Interviewer: A tyrosine in one of the target's helices lies where two binder helices meet. What are these proteins?

Designer: The target is a nucleoside deaminase from Chloroflexota, facing a 91-residue minibinder. Every structure and every change in binding here is computed, and none is confirmed by measurement.

Interviewer: The target sequence is: MTVEHDRFMRLALDEARLAEREGNAPVGCVIVRDGQVIARGHNLVYTTFDVTAHGETVALRNAGKAVGTVEFPGATLYTTFEPCSMCLSAMILARIGTLVLGGKNRPGGGRYSVESFMELNGWKSRLTVVSGVLQEQGETIFND

The starting binder is: MFSVSDLSDDELEREMERYLRSDFDTKENVRRNYEWLRTLEAEDLKRLMRIAQRMLRNGVEPELEERVKRGMSRTLKVMRQYGVDEYDIQS

How do they fit together?

Designer: That tyrosine, the target's Y46, meets binder M49 and Q53 from helix 3 and L76 from helix 4. Helix 4 runs along the target's E20 to P26 and on to F81, and the binder's tail reaches target H54 and Y112. Each design is compared with the template, the best binder so far.

Interviewer: Is it true that Y34→L and S73→R would leave binding unaffected?

Designer: No, predicted binding drops sharply, with no credible pose. In the template, binder Y34 makes no lasting contact, while S73 sits against target E20 and hydrogen-bonds to the N24 backbone. Arginine is probably too long for that spot.

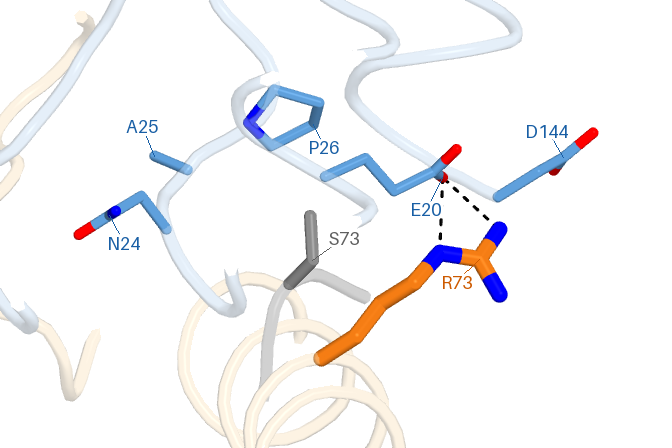
S73→R near target E20, N24 and P26, with the old side chain gray, the new one orange and the target blue. In every panel, a dashed line is a polar contact in that particular model; the discussion ignores those that don't recur across predictions.

Interviewer: Is binding impaired by R70→Q and K77→Y?

Designer: Not at all; it's predicted to improve, and this becomes the template. Position 70 grazes target E20 either way. Y77 keeps the lysine's contact with target P26 and adds F81, both plausible partners for an aromatic ring. The pose also shifts, bringing binder Y34 against target F142.

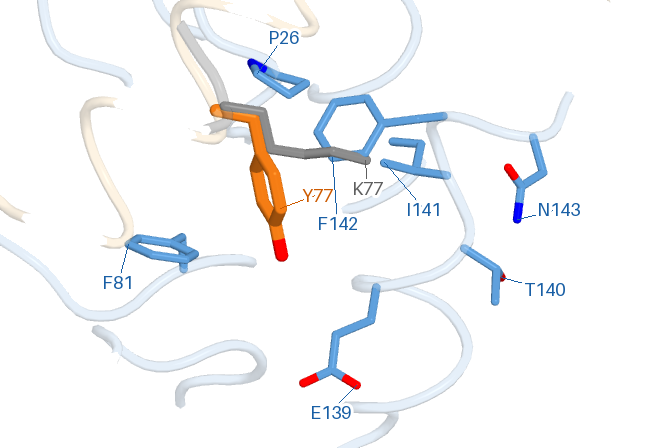
K77→Y beside target P26, F81 and F142.

Interviewer: V30→R, S73→N and E86→F: keep or toss?

Designer: Toss; modelled binding is much worse, and the binder can't be placed reliably. V30 offers target F142 a nonpolar partner, S73 bonds to the target backbone, and E86 only brushes target H54 and C84. Charge at 30 or extra bulk at either other position could be responsible.

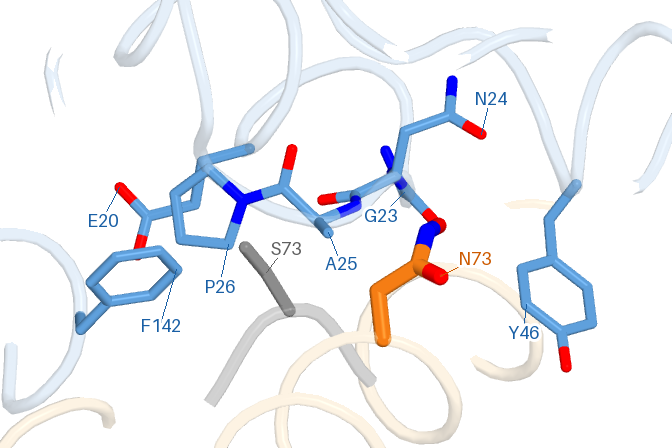
S73→N near target E20, N24 and P26.

Interviewer: Would binding be unaffected by Y34→A, Y77→R and Q81→E?

Designer: No, it's expected to fall. A34 loses target F142. R77 trades target P26 and F81 for a salt bridge with E20 and contacts with N143 and D144, while E81 loses the backbone hydrogen bond to target R106. In the shifted pose, binder S73 also loses its bond. Fresh contacts from helix 3 apparently can't compensate.

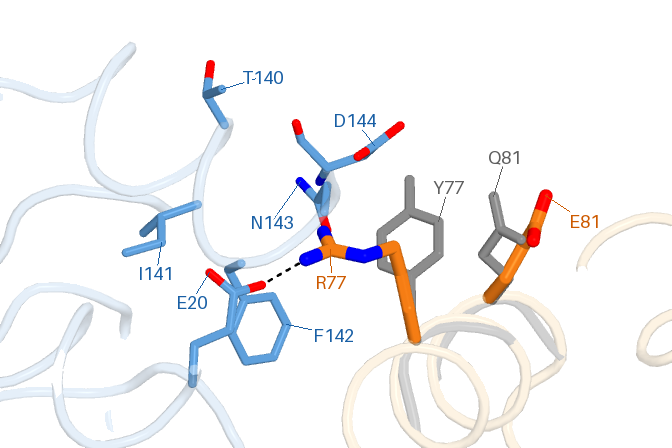
Y77→R and Q81→E near target E20, N143 and D144, with the old binder overlaid on the new pose.

Interviewer: Do K69→E, Y77→W and E86→V impair binding?

Designer: Yes, severely, in the prediction, and no dependable pose emerges. Binder K69 lies against target E22 and G23, so glutamate there may be repelled. Tryptophan may also overfill the tyrosine's place beside target P26, but the effects can't be separated.

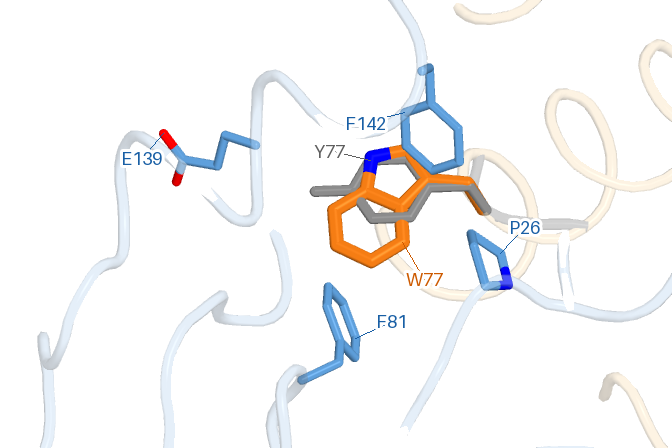
Y77→W overlaid on the template's pose, near target P26, F81 and F142.

Interviewer: Keep or toss Y34→L, R80→M and D88→F?

Designer: Keep; computed binding improves, giving a new template. L34 still touches target F142, and F88 has no regular partner. M80 contacts target V27 and F81 as arginine does, but without a charge, which probably suits those nonpolar residues. A shift brings binder S73 and R74 onto target F142 and takes Y77 off target F81.

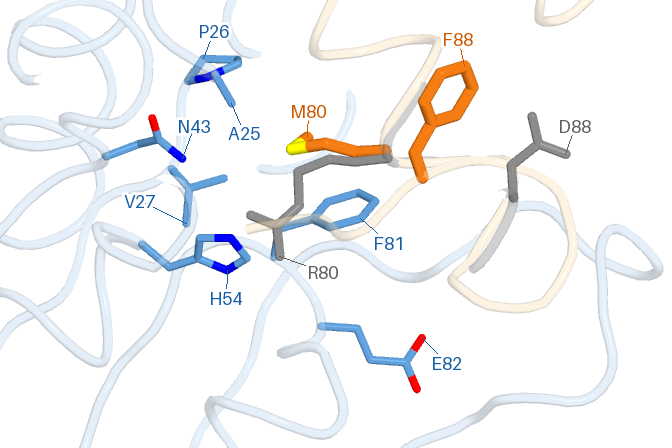
R80→M and D88→F with target V27, H54 and F81.

Interviewer: Is it true that Q53→F, S73→H and Q90→T would make no difference?

Designer: No, predicted binding falls steeply, without a trustworthy pose. In the template, Q53 rests on target Y46 and Q90 bonds through its backbone to target H54. I suspect the histidine, since replacing the small serine again coincides with losing the pose.

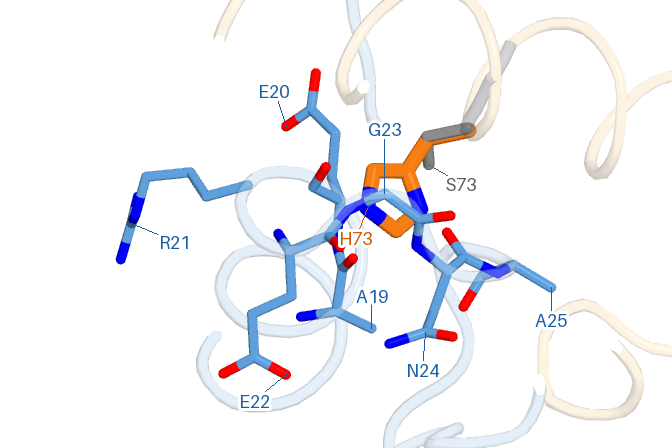
S73→H overlaid on the template's pose, near target E20, G23 and N24.

Interviewer: Is binding impaired by E61→D, M80→R and Y82→K?

Designer: Yes, the prediction is far weaker and the placement uncertain. Binder E61 has no steady partner, and Y82 only skims target R106 and G109. Arginine would return a charge to the pocket by target V27 and F81. Earlier templates tolerate that, so the surrounding substitutions may matter.

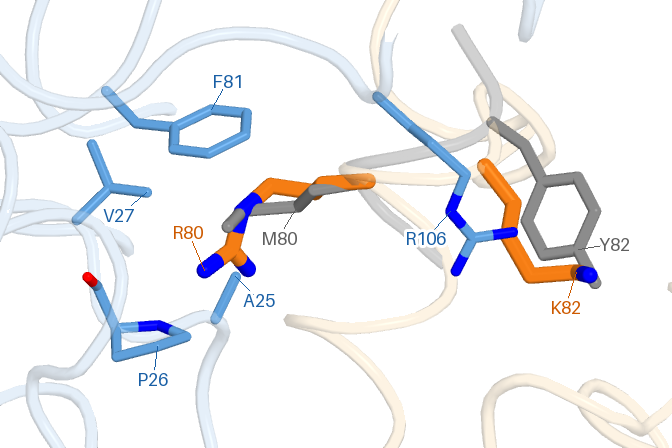
M80→R and Y82→K overlaid on the template's pose, near target V27, F81 and R106.

Interviewer: L76→F and Q90→D: keep or toss?

Designer: Toss; expected binding worsens. F76 retains the leucine's contacts with target N24, A25 and Y46 and adds V45, but the pose shifts and D90 loses the backbone bond to target H54. Either the ring's bulk or that loss could explain it.

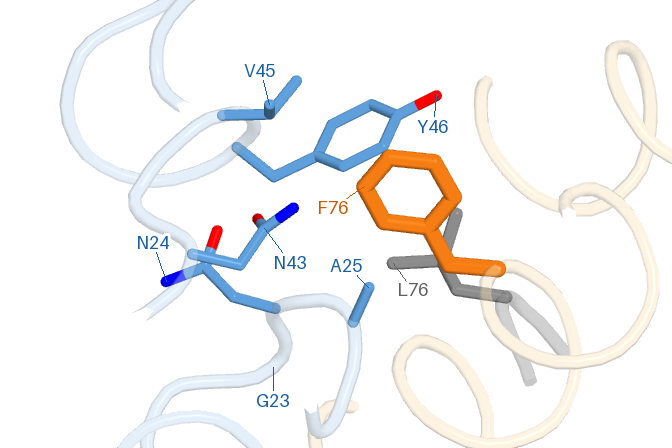
L76→F among target N24, A25, V45 and Y46.

Interviewer: Would K69→Y, Y77→N and Q90→Y leave binding as it is?

Designer: No, modelled binding declines. Y69 keeps target E22 and G23. N77 preserves this template's contacts with target P26 and F142 and its bond to the E139 backbone, but stops packing against E139. Y90 swaps the bond to target H54 for glancing contacts. The shifted pose gains a salt bridge from binder D85 to target R111, apparently not enough.

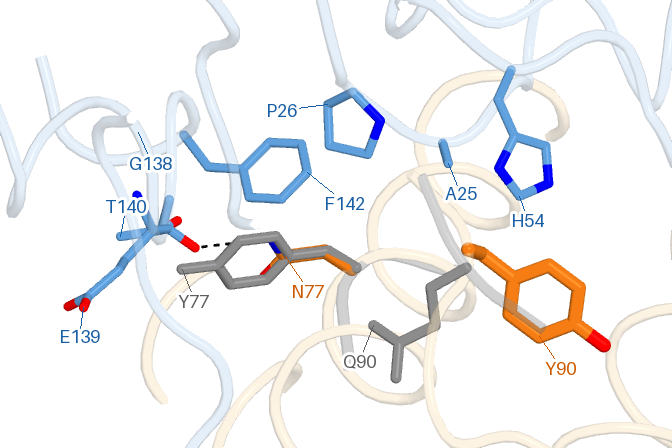
Y77→N and Q90→Y near target P26, H54, E139 and F142.

Interviewer: Does binding suffer with M72→Y, Y77→E and Q90→E?

Designer: Yes, it's predicted to suffer badly, with no convincing pose. Glutamate at 77 would replace a well-packed ring with a negative charge near target E139. Tyrosine at 72 might also crowd target G23 and Y46, where the methionine rests.

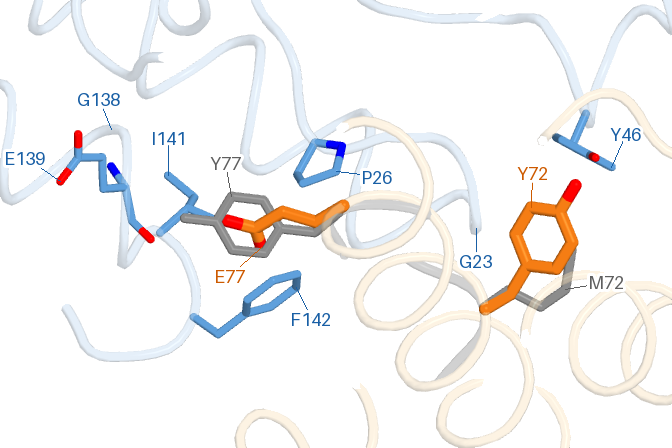
Y77→E and M72→Y overlaid on the template's pose, near target G23, Y46, E139 and F142.

Interviewer: Keep or toss K27→L, R38→W and L76→Y?

Designer: Toss; computed binding is weaker. L27 settles against target N143, W38 replaces a like-charge encounter with target R106 by packing, and Y76 adds target V45. Only binder S73's contact with target F142 is lost, so the contacts explain little. As with phenylalanine, a ring at 76 may fit poorly.

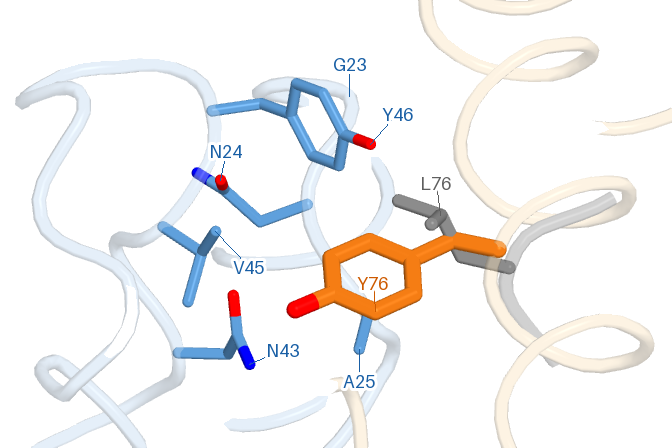
L76→Y among target N24, A25, V45 and Y46.

Interviewer: Is it true that L34→F, Y77→K and M80→R would be neutral?

Designer: No, predicted binding drops, and the binder sits differently. F34 loses target F142, K77 leaves its pocket for target D144, and R80 moves from target V27 and F81 to P26 and F142. The two charged side chains seem to favor other partners.

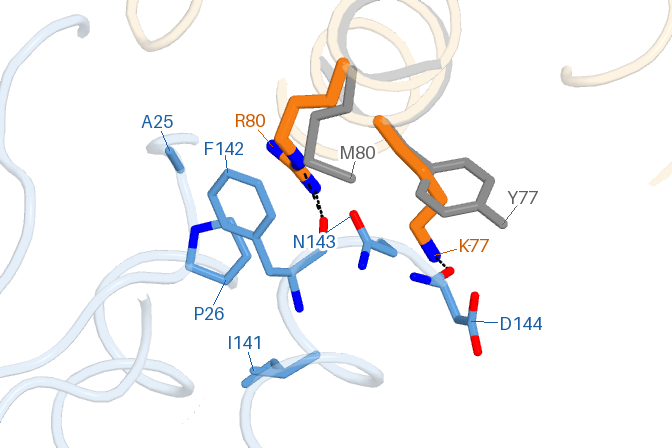
Y77→K and M80→R near target P26, F142 and D144, with the old binder overlaid on the new pose.

Interviewer: Is binding impaired by M80→R and D85→E?

Designer: Yes, heavily, according to the model, which gives no reliable pose. Binder D85 hardly touches target R111 and Y112, and glutamate is a conservative replacement. That suggests this template depends on methionine's nonpolar packing with target V27 and F81.

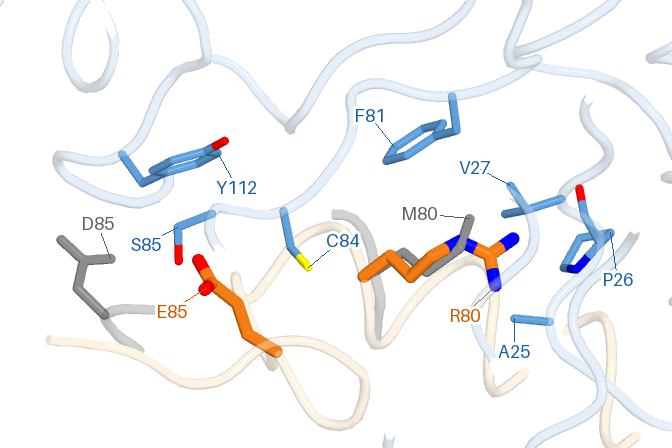
M80→R and D85→E overlaid on the template's pose, near target V27, F81 and Y112.

Interviewer: L76→M, Y82→K and Q90→F: keep or toss?

Designer: Keep; predicted binding rises, and this is now the template. Flexible M76 holds target N24, A25 and Y46, while K82 makes no stable contact. F90 packs against target A25, and its backbone bonds to N43 instead of H54. Binder R38 gains a salt bridge with target E139, and L34 and K27 gain packing, though M72, S73 and Y77 give up some contacts. No single substitution can take the credit.

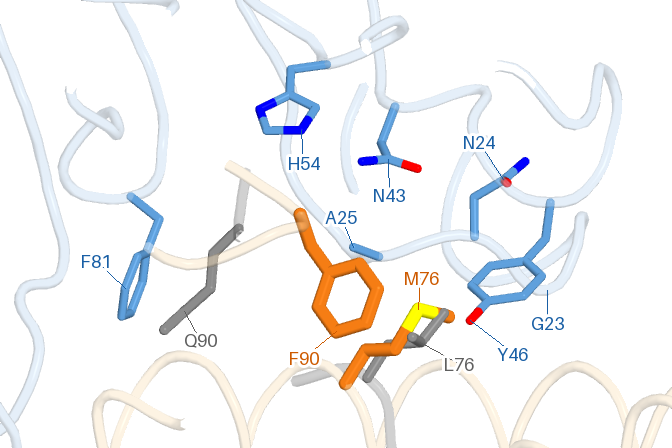
Q90→F and L76→M with target A25, N43, Y46 and H54.

Interviewer: Would L34→R, S73→T and E86→Q leave binding untouched?

Designer: No, the expected loss is large, and the pose is unresolved. In this template L34 lies against target E139 and F142, and E86 forms a salt bridge with target R111, which glutamine can't make. Even threonine's extra methyl may crowd position 73.

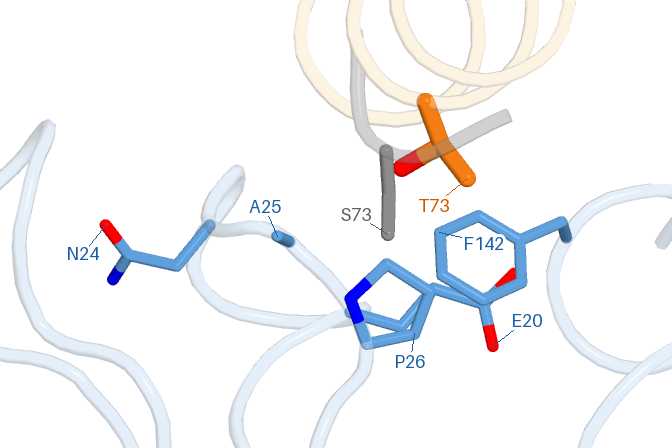
S73→T near target E20, N24 and F142.

Interviewer: Do L34→I, M76→I and E86→K weaken binding?

Designer: Yes, modelled binding is far weaker. I34 only grazes target F142, and K86 loses the salt bridge to target R111. I76 keeps the methionine's partners, though its branching may suit the helix less. Binder R38 also loses its bridge to target E139, and M80 its contact with target P26.

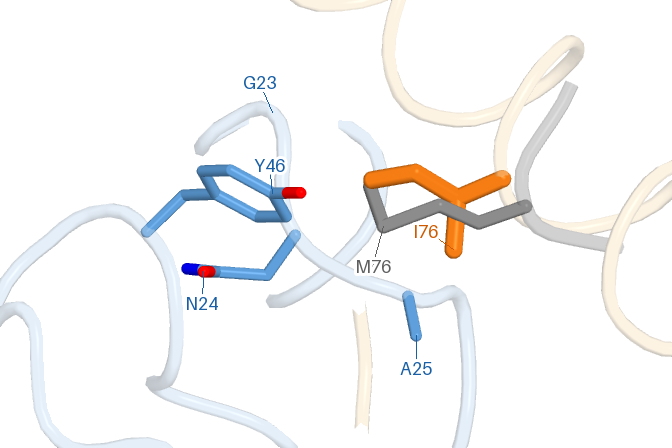
M76→I beside target N24, A25 and Y46.

Interviewer: Keep or toss K27→E, Q70→E and R74→Q?

Designer: Toss; predicted binding worsens greatly, with no well-defined pose. In the template these positions touch target N143, E20 and F142, respectively. Every substitution makes the binder more negative against an already acidic surface, so repulsion is a reasonable guess.

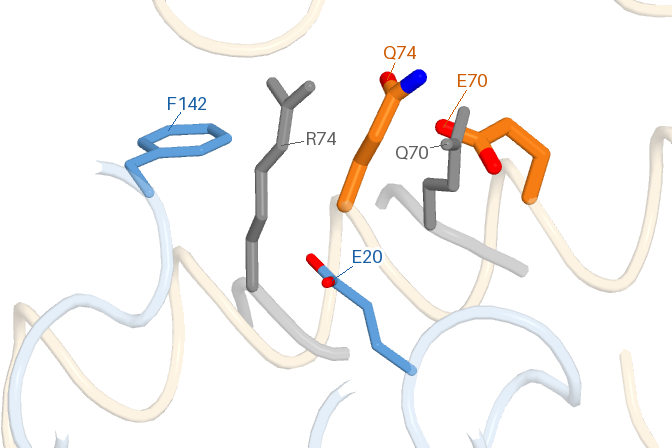
Q70→E and R74→Q near target E20 and F142.

Interviewer: Which design comes out best overall?

Designer: The one carrying Y34→L, R70→Q, L76→M, K77→Y, R80→M, Y82→K, D88→F and Q90→F. It has a confidently modelled interface and is predicted to bind far better than the start.

Its sequence is: MFSVSDLSDDELEREMERYLRSDFDTKENVRRNLEWLRTLEAEDLKRLMRIAQRMLRNGVEPELEERVKQGMSRTMYVMMQKGVDEYFIFS

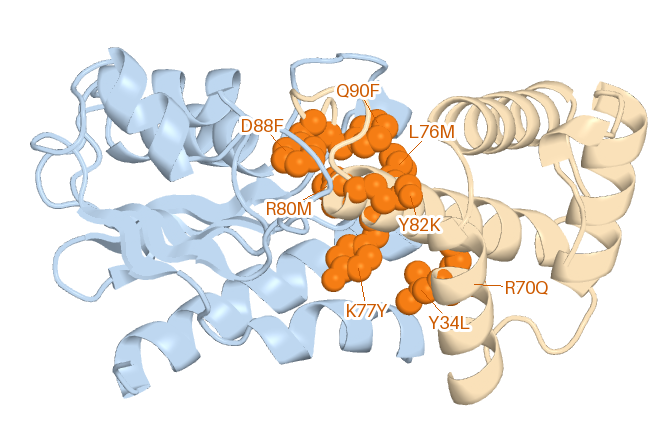
The final complex, with the target pale blue, the binder pale orange and the substituted side chains as orange spheres.

Interviewer: So what does this target want from a binder?

Designer: The predictions favor a helix 4 with small serine at 73, bonded to the target's N24 backbone, and methionine or leucine at 76, against target A25 and Y46. They favor tyrosine at 77, spanning target P26, F81, E139 and F142, methionine at 80 by target V27 and F81, and glutamine at 81, its backbone bonded to target R106.

Around that core, they favor binder L34 on target F142, salt bridges from binder R38 to target E139 and binder E86 to target R111, and phenylalanine at 90 against target A25.

They disfavor anything larger at 73, rings or isoleucine at 76, charges at 77 and 80, replacing E86, and added acids facing target E20 and E22. Since the substitutions all come in groups, each of these preferences is an inference.